User: The target is the putative catalytic core domain-containing protein of the NTP pyrophosphohydrolase MazG, from Bacteroidota.

Target sequence: MEIKEILVRNYYATKRRGQITDKMKTLDFVLKIEEEFNELLSSTDNNSNDFDIKELADIVLVCFAMAKHNDKDLLKVMEEKMLFNEKRPD

Starting nanobody, numbered sequentially along the chain: QVQLQESGGGLVQPGGSLRLSCAASGSSIRHHYVGWYRQAPGKQREPVAISLGLSYLQYAEPVKGRFTISRDNAQNKVYLQMNSLKPEDTAVYYCWLESRYTKDESWGQGTQVTVSS

Co-folded model of the target and the binder:
């Protein structure tokens, strides 16, 4: 399954559940990212060097949901950043 | 609908402390802005302390450094620690929630805080 399909399907499934609405502001998505970050942090065990990959997936999905809600093409911007980083002297 | 029940108000001397509690039922507060408003006699209801997220907190200027909002998402509770109380803090204090999804607001019935000698 292509990443674009995952991202679009997740956005509309989340919207159908009422957890993305036209009333939500940009800040509400940033606060959701904060929540998912804290879940990832709680799942991290410094002794075993382990974490819950599902929490990482949640962060990524919220980032793309935020972008899509604001009509921004995050994948395109990530490609541009990757090309810049490949040419970066340090 | 989320129902809110406040407690911890009362009469206290200037310089004293109180801790307000708000118990929420009917939905999780995790996905809500949470906060405290107050209304003194003859004044409009005003925000006192608001937690937009886990670490994104806003305080009214007159209470900065004296009041601390906290939330316990697991127990579905919101708190307001009020230190160095002044007579001008005398008001009815209301617990407030706003859904991040729907923007629907919920209000408690209020708890009286009186700061007097």
């Amino acid at each position: 399954m292509e990443i674009k399909e995952i991202l679009v399907r997740n956005y509309y499934a989340t919207k159908r559940r009422g957890q993305i609405t036209d009333k939500m502001k940009t800040l509400d998505f940033v606060l959701k990212i904060e929540e998912e970050f804290n879940e990832l942090l709680s799942s991290t065990d410094n002794n075993s060097n382990d974490f819950d990959i599902k929490e990482l997936a949640d962060i990524v999905l919220v980032c793309f949901a935020m972008a899509k809600h604001n009509d921004k093409d995050l994948l395109k911007v990530m490609e541009e950043k990757m090309l810049f980083n490949e040419k970066r002297p340090d | 609908q989320v129902q809110l029940q406040e407690s911890g108000g009362g009469l206290v001397q200037p310089g004293g402390s109180l801790r307000l509690s708000c118990a929420a039922s009917g939905s999780s507060i995790r996905h809500h802005y949470v906060g405290w408003y107050r209304q003194a006699p003859g004044k409009q209801r005003e925000p006192v302390a608001i937690s937009l997220g886990l670490s994104y907190l806003q305080y009214a200027e007159p209470v900065k450094g004296r009041f601390t909002i906290s939330r316990d998402n697991a127990q579905n509770k919101v708190y307001l620690q009020m230190n160095s109380l002044k007579p001008e803090d005398t008001a009815v204090y209301y617990c407030w929630l706003e859904s991040r999804y729907t923007k629907d607001e919920s209000w408690g019935q209020g708890t009286q805080v009186t700061v007097s000698s």

Model: Every structure and outcome here is a computed view of the interface, with no laboratory measurement behind it.

User: What does Y33G do in the binder's CDR1?

Model: Predicted binding is essentially unchanged. Tyr33 hydrogen-bonds to the target's Asp28 and rests against Leu31, whereas glycine makes no lasting contact. The contacts don't explain why that loss costs so little. The starting design remains the running best.

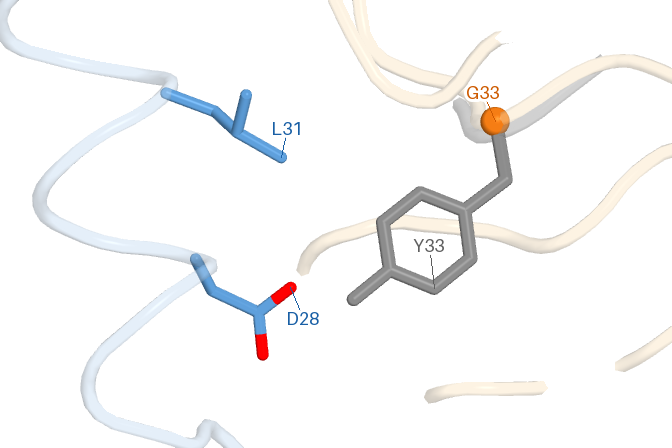
Y33G beside target Asp28 and Leu31, with the old side chain gray, the new one orange and target residues blue. Only one of the repeated predictions is pictured each time, with dashes for its possible hydrogen bonds; the discussion ignores those that don't recur across predictions.

User: And R100W, in CDR3?

Model: Predicted binding is improved. Arg100 touches the target's Asp28 and Leu31 and forms a salt bridge with Glu35. Tryptophan gives up that bridge and lies against Leu31 and Lys32, while binder His31 gains packing against Glu35. A broad ring probably suits this helical surface better than a flexible charged chain. This design becomes the running best.

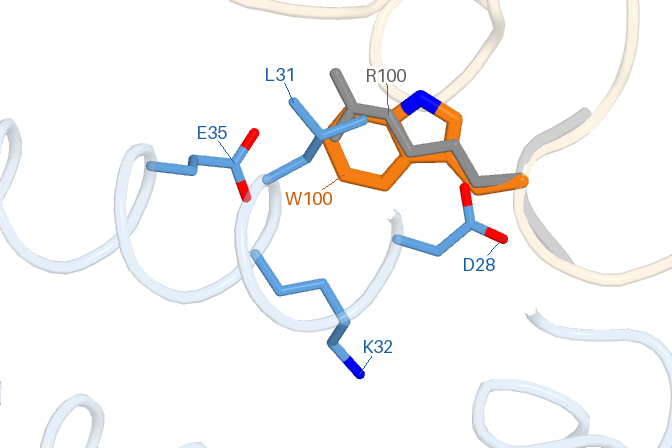
R100W with target Asp28, Leu31, Lys32 and Glu35.

User: What happens with Y101N next door?

Model: It reduces predicted binding. Tyr101 nestles against the target's Gln19, Met24 and Lys32, with a backbone hydrogen bond to Thr21. Asparagine keeps that bond and adds others to Gln19 and Lys32, but loses the packing with Met24 and Lys32. The added bonds apparently cannot replace the ring's coverage, so Tyr101 stays.

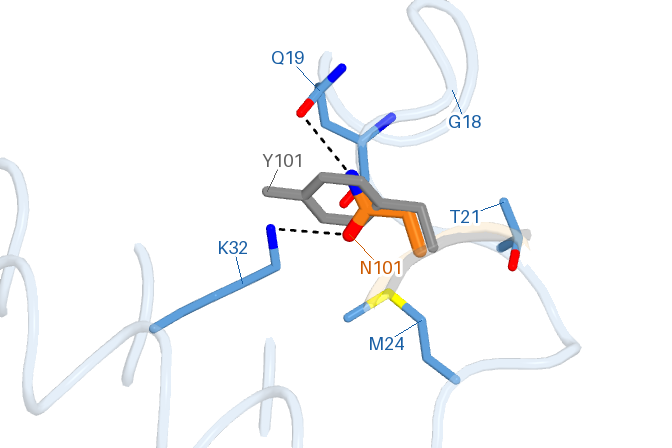
Y101N among target Gly18, Gln19, Thr21, Met24 and Lys32.

User: How about Y33L together with L52F in CDR2?

Model: Predicted binding is reduced for the pair. Leu33 only grazes the target's Asp28 and Leu31, without tyrosine's hydrogen bond. Phe52 keeps leucine's contact with Leu31 and also reaches Leu27, but binder Tyr56 loses touch with Leu31. Crowding is possible, though neither mutation can be blamed alone. Neither is kept.

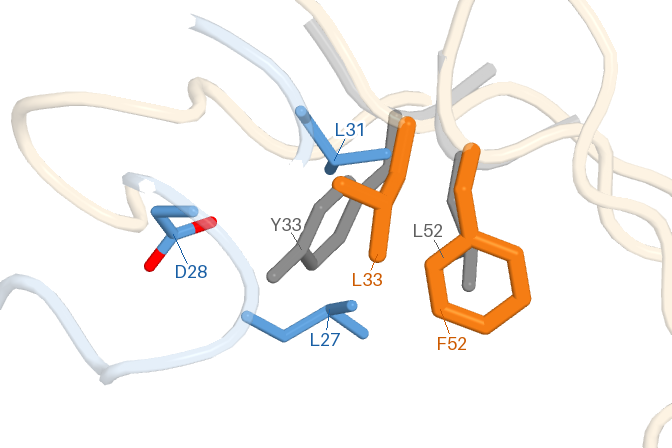
L52F and Y33L near target Leu27, Asp28 and Leu31.

User: What about R30E in CDR1 with T102D in CDR3?

Model: Predicted binding is greatly reduced, and the binder has no reliable placement. In the running best, Arg30 forms salt bridges with the target's Glu35 and Glu39, while Thr102 just brushes Lys23. Glutamate at 30 would face two like charges, a plausible cause, but Asp102 may contribute too. Both are dropped.

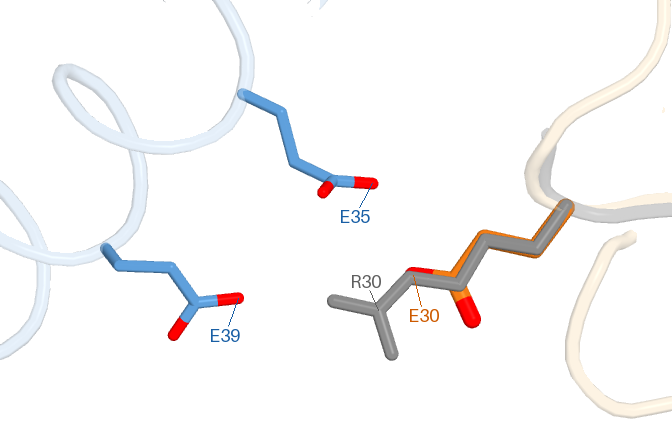
R30E overlaid on the earlier design's pose, with target Glu35 and Glu39.

User: Suppose S55T in CDR2 is combined with W100R?

Model: This design's predicted binding is reduced. Thr55 hydrogen-bonds to the target's Glu34 as serine does, and adds a backbone bond. Arg100 regains its Glu35 salt bridge and still touches Leu31, but loses Lys32. Binder Arg30 also loses its bridge to Glu35, and His31 its packing there. Given the R100W result, removing tryptophan is the likely cost, leaving threonine's own effect unknown. The running best stands.

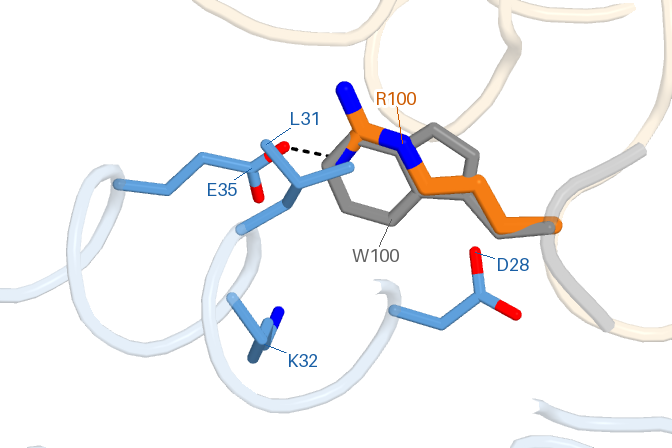
W100R with target Asp28, Leu31, Lys32 and Glu35.

User: How does W100M compare?

Model: Methionine reduces predicted binding. It retains tryptophan's contact with the target's Lys32 but not with Leu31, and binder His31 again loses its packing against Glu35. Binder Tyr33 gains some contact with Asp28, yet a slender nonpolar chain seems a poor substitute for the ring. Trp100 stays.

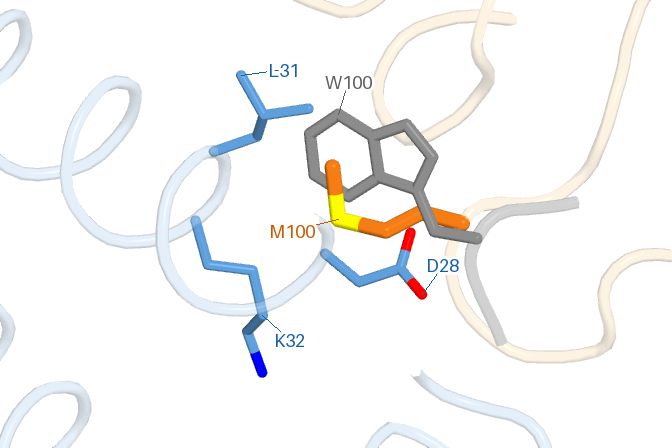
W100M near target Asp28, Leu31 and Lys32.

User: What does Y33R do?

Model: Predicted binding is sharply reduced. Arginine trades tyrosine's hydrogen bond for a salt bridge with the target's Asp28 and gives up Leu31. Since glycine is tolerated in the starting design, lost contact alone is an unlikely explanation. A long charged chain may be costly to accommodate beside that leucine. Tyr33 is retained.

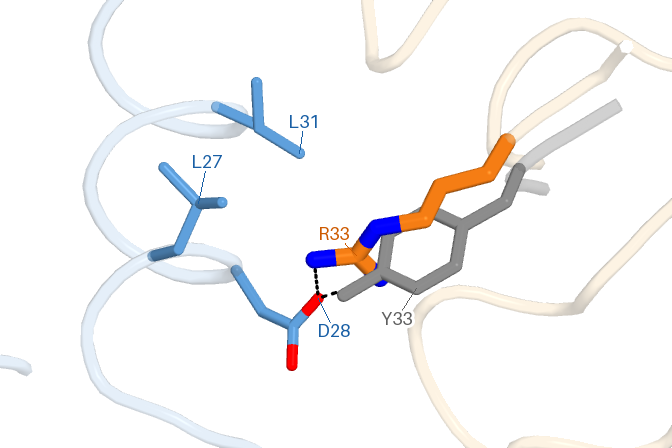
Y33R with target Leu27, Asp28 and Leu31.

User: And Y33K?

Model: With lysine, predicted binding is also much reduced. It scarcely reaches the target's Asp28 and has neither tyrosine's hydrogen bond nor its Leu31 contact, although binder Arg30 gains packing against Glu35. As with arginine, the charge seems ill-suited here despite the nearby aspartate. The mutation is discarded.

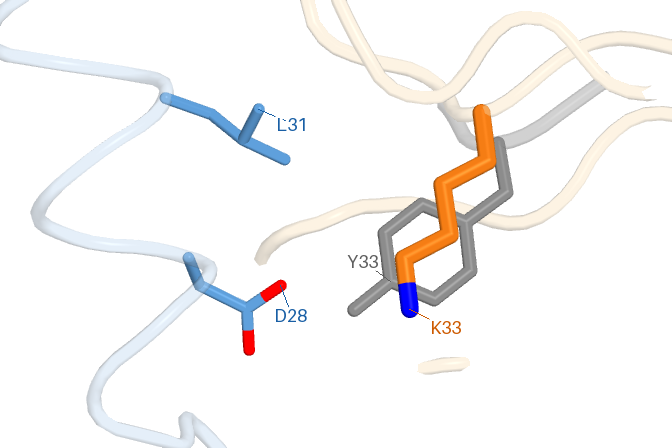
Y33K beside target Asp28 and Leu31.

User: What if Y33K comes with K103G in CDR3?

Model: Predicted binding is greatly reduced, with no dependable pose. Besides replacing Tyr33, this removes Lys103, which lies along the target's Lys23 and forms a salt bridge with Asp28. Two partners of Asp28 therefore go at once. Y33K is already very damaging alone, so glycine's share is unclear. Neither carries forward.

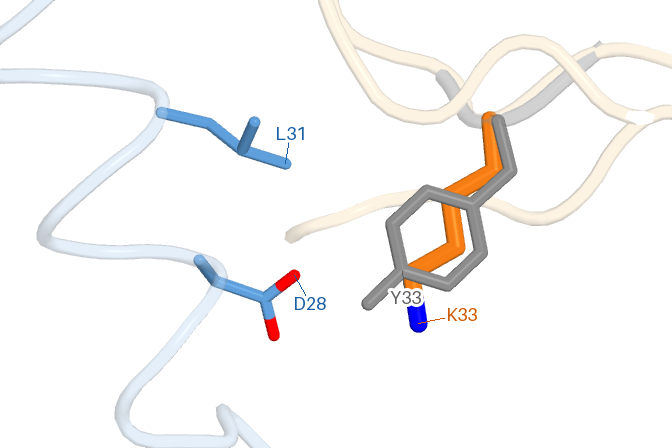
Y33K overlaid on the earlier design's pose, with target Asp28 and Leu31.

User: How does W100I fare?

Model: It reduces predicted binding by a large margin. Isoleucine touches the target's Lys32 but misses Leu31. Binder Tyr56 also loses Leu31, and His31 loses its packing against Glu35, while Arg30 gains some there. A short, branched chain probably cannot span the surface that tryptophan covers. The running best keeps Trp100.

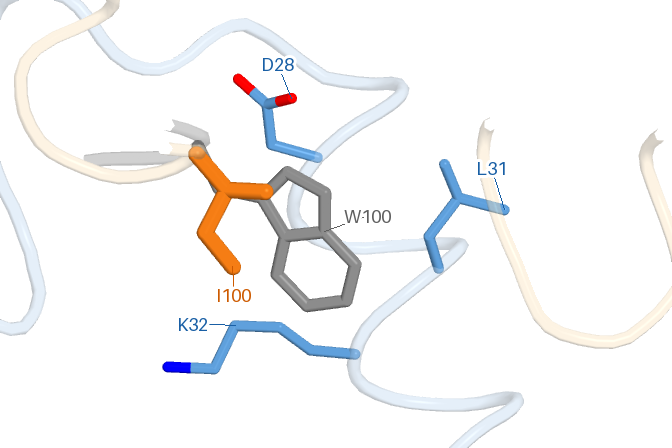
W100I near target Asp28, Leu31 and Lys32.

User: What about L52A and L54Y together in CDR2?

Model: Together they improve predicted binding. Ala52 still touches the target's Leu31. Tyr54 preserves leucine's contacts with Glu34 and Asn38, extends to Glu35 and makes a backbone hydrogen bond to Glu34. Elsewhere, binder Tyr33 gains Leu27 and Lys103 fits closer against Asp28, while Tyr56 loses Leu31. Less bulk at 52 and more at 54 may seat the binder better, though their effects can't be separated. This is the new running best.

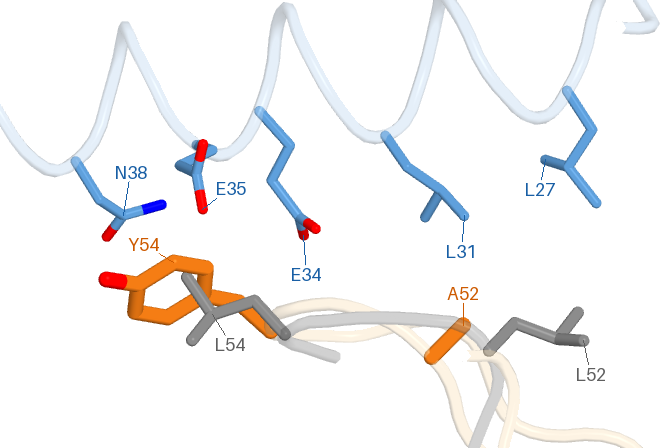
L54Y and L52A with target Leu27, Leu31, Glu34, Glu35 and Asn38.

User: What does Y33H do on that background?

Model: Predicted binding is reduced. Histidine keeps the hydrogen bond to the target's Asp28 and the contact with Leu27, but loses Leu31, and binder Lys103 loses its packing against Asp28. The smaller, more polar ring may fit less well, although glycine's earlier result cautions against blaming lost contact alone. Tyr33 stays.

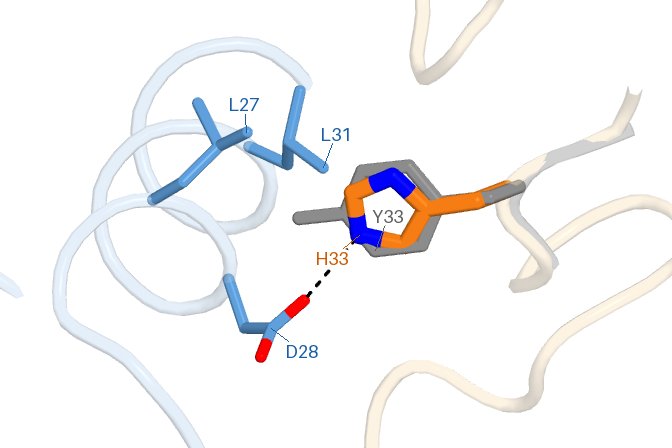
Y33H with target Leu27, Asp28 and Leu31.

User: And Y33L with Y54D?

Model: This combination greatly reduces predicted binding and leaves the pose uncertain. Leucine cannot make Tyr33's hydrogen bond to the target's Asp28. Aspartate replaces a ring lying across Glu34, Glu35 and Asn38 with a negative charge, so repulsion is plausible, but the two mutations share the result. Both are set aside.

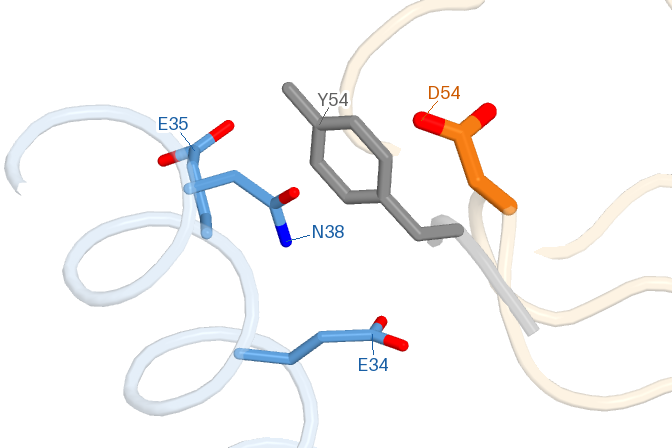
Y54D overlaid on the earlier design's pose, with target Glu34, Glu35 and Asn38.

User: What is the effect of S55E?

Model: Predicted binding is reduced here. Ser55 hydrogen-bonds to the target's Glu34 through both backbone and side chain, and glutamate keeps only the backbone bond. Binder Lys103 also loses its packing against Asp28. Swapping a hydroxyl donor for a like charge probably accounts for the decline, and Ser55 remains.

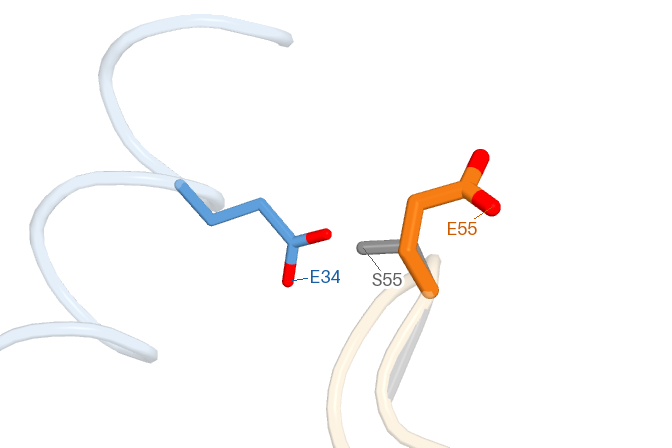
S55E next to target Glu34.

User: What about R30H?

Model: It leaves predicted binding about the same. Arginine's salt bridges with the target's Glu35 and Glu39 give way to a histidine hydrogen bond with Glu35. That suggests a polar donor can suffice here without a full positive charge. The running best keeps Arg30.

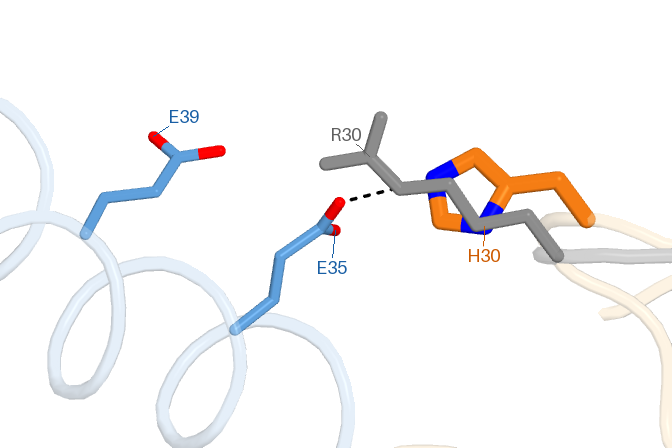
R30H with target Glu35 and Glu39.

User: Which design is best overall, and what does this target want from a binder?

Model: The best carries R100W, L52A and L54Y. Its predicted binding is greatly improved over the start, with moderate confidence in the modelled interface.

Final sequence: QVQLQESGGGLVQPGGSLRLSCAASGSSIRHHYVGWYRQAPGKQREPVAISAGYSYLQYAEPVKGRFTISRDNAQNKVYLQMNSLKPEDTAVYYCWLESWYTKDESWGQGTQVTVSS

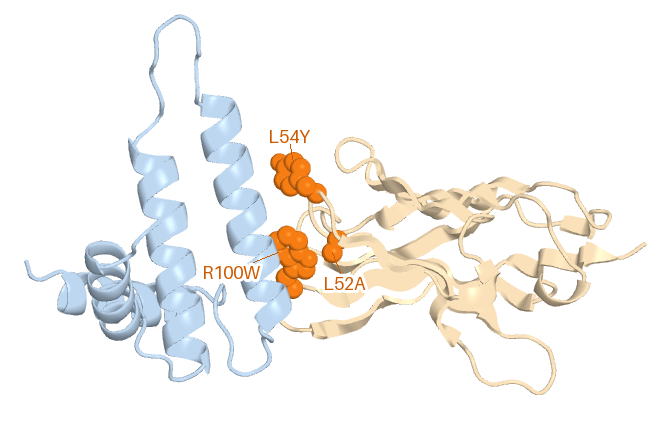
The final complex, with the target pale blue, the binder pale orange and side chains that differ from the start as orange spheres.

The predictions favor aromatic coverage of the target's helical face and neighboring loop. The clearest preferences are for binder Trp100 over target Leu31 and Lys32, and binder Tyr101 against Gln19, Met24 and Lys32. A small residue at binder position 52 and tyrosine at 54, lying across target Glu34, Glu35 and Asn38, are favored as a pair. Binder Tyr33, by target Leu27, Asp28 and Leu31, is not bettered, though glycine matches it in the starting design.

Around these, the target's acidic residues are met by donors and positive charges: arginine or histidine at binder position 30 for Glu35, His31 for the same glutamate, Ser55 for Glu34 and Lys103 for Asp28.

The predictions disfavor arginine, lysine and, less severely, histidine at 33, along with arginine, methionine or isoleucine at 100, asparagine at 101 and glutamate at 55. Acidic residues at 30 and 54 also look risky, though each appears only alongside another mutation.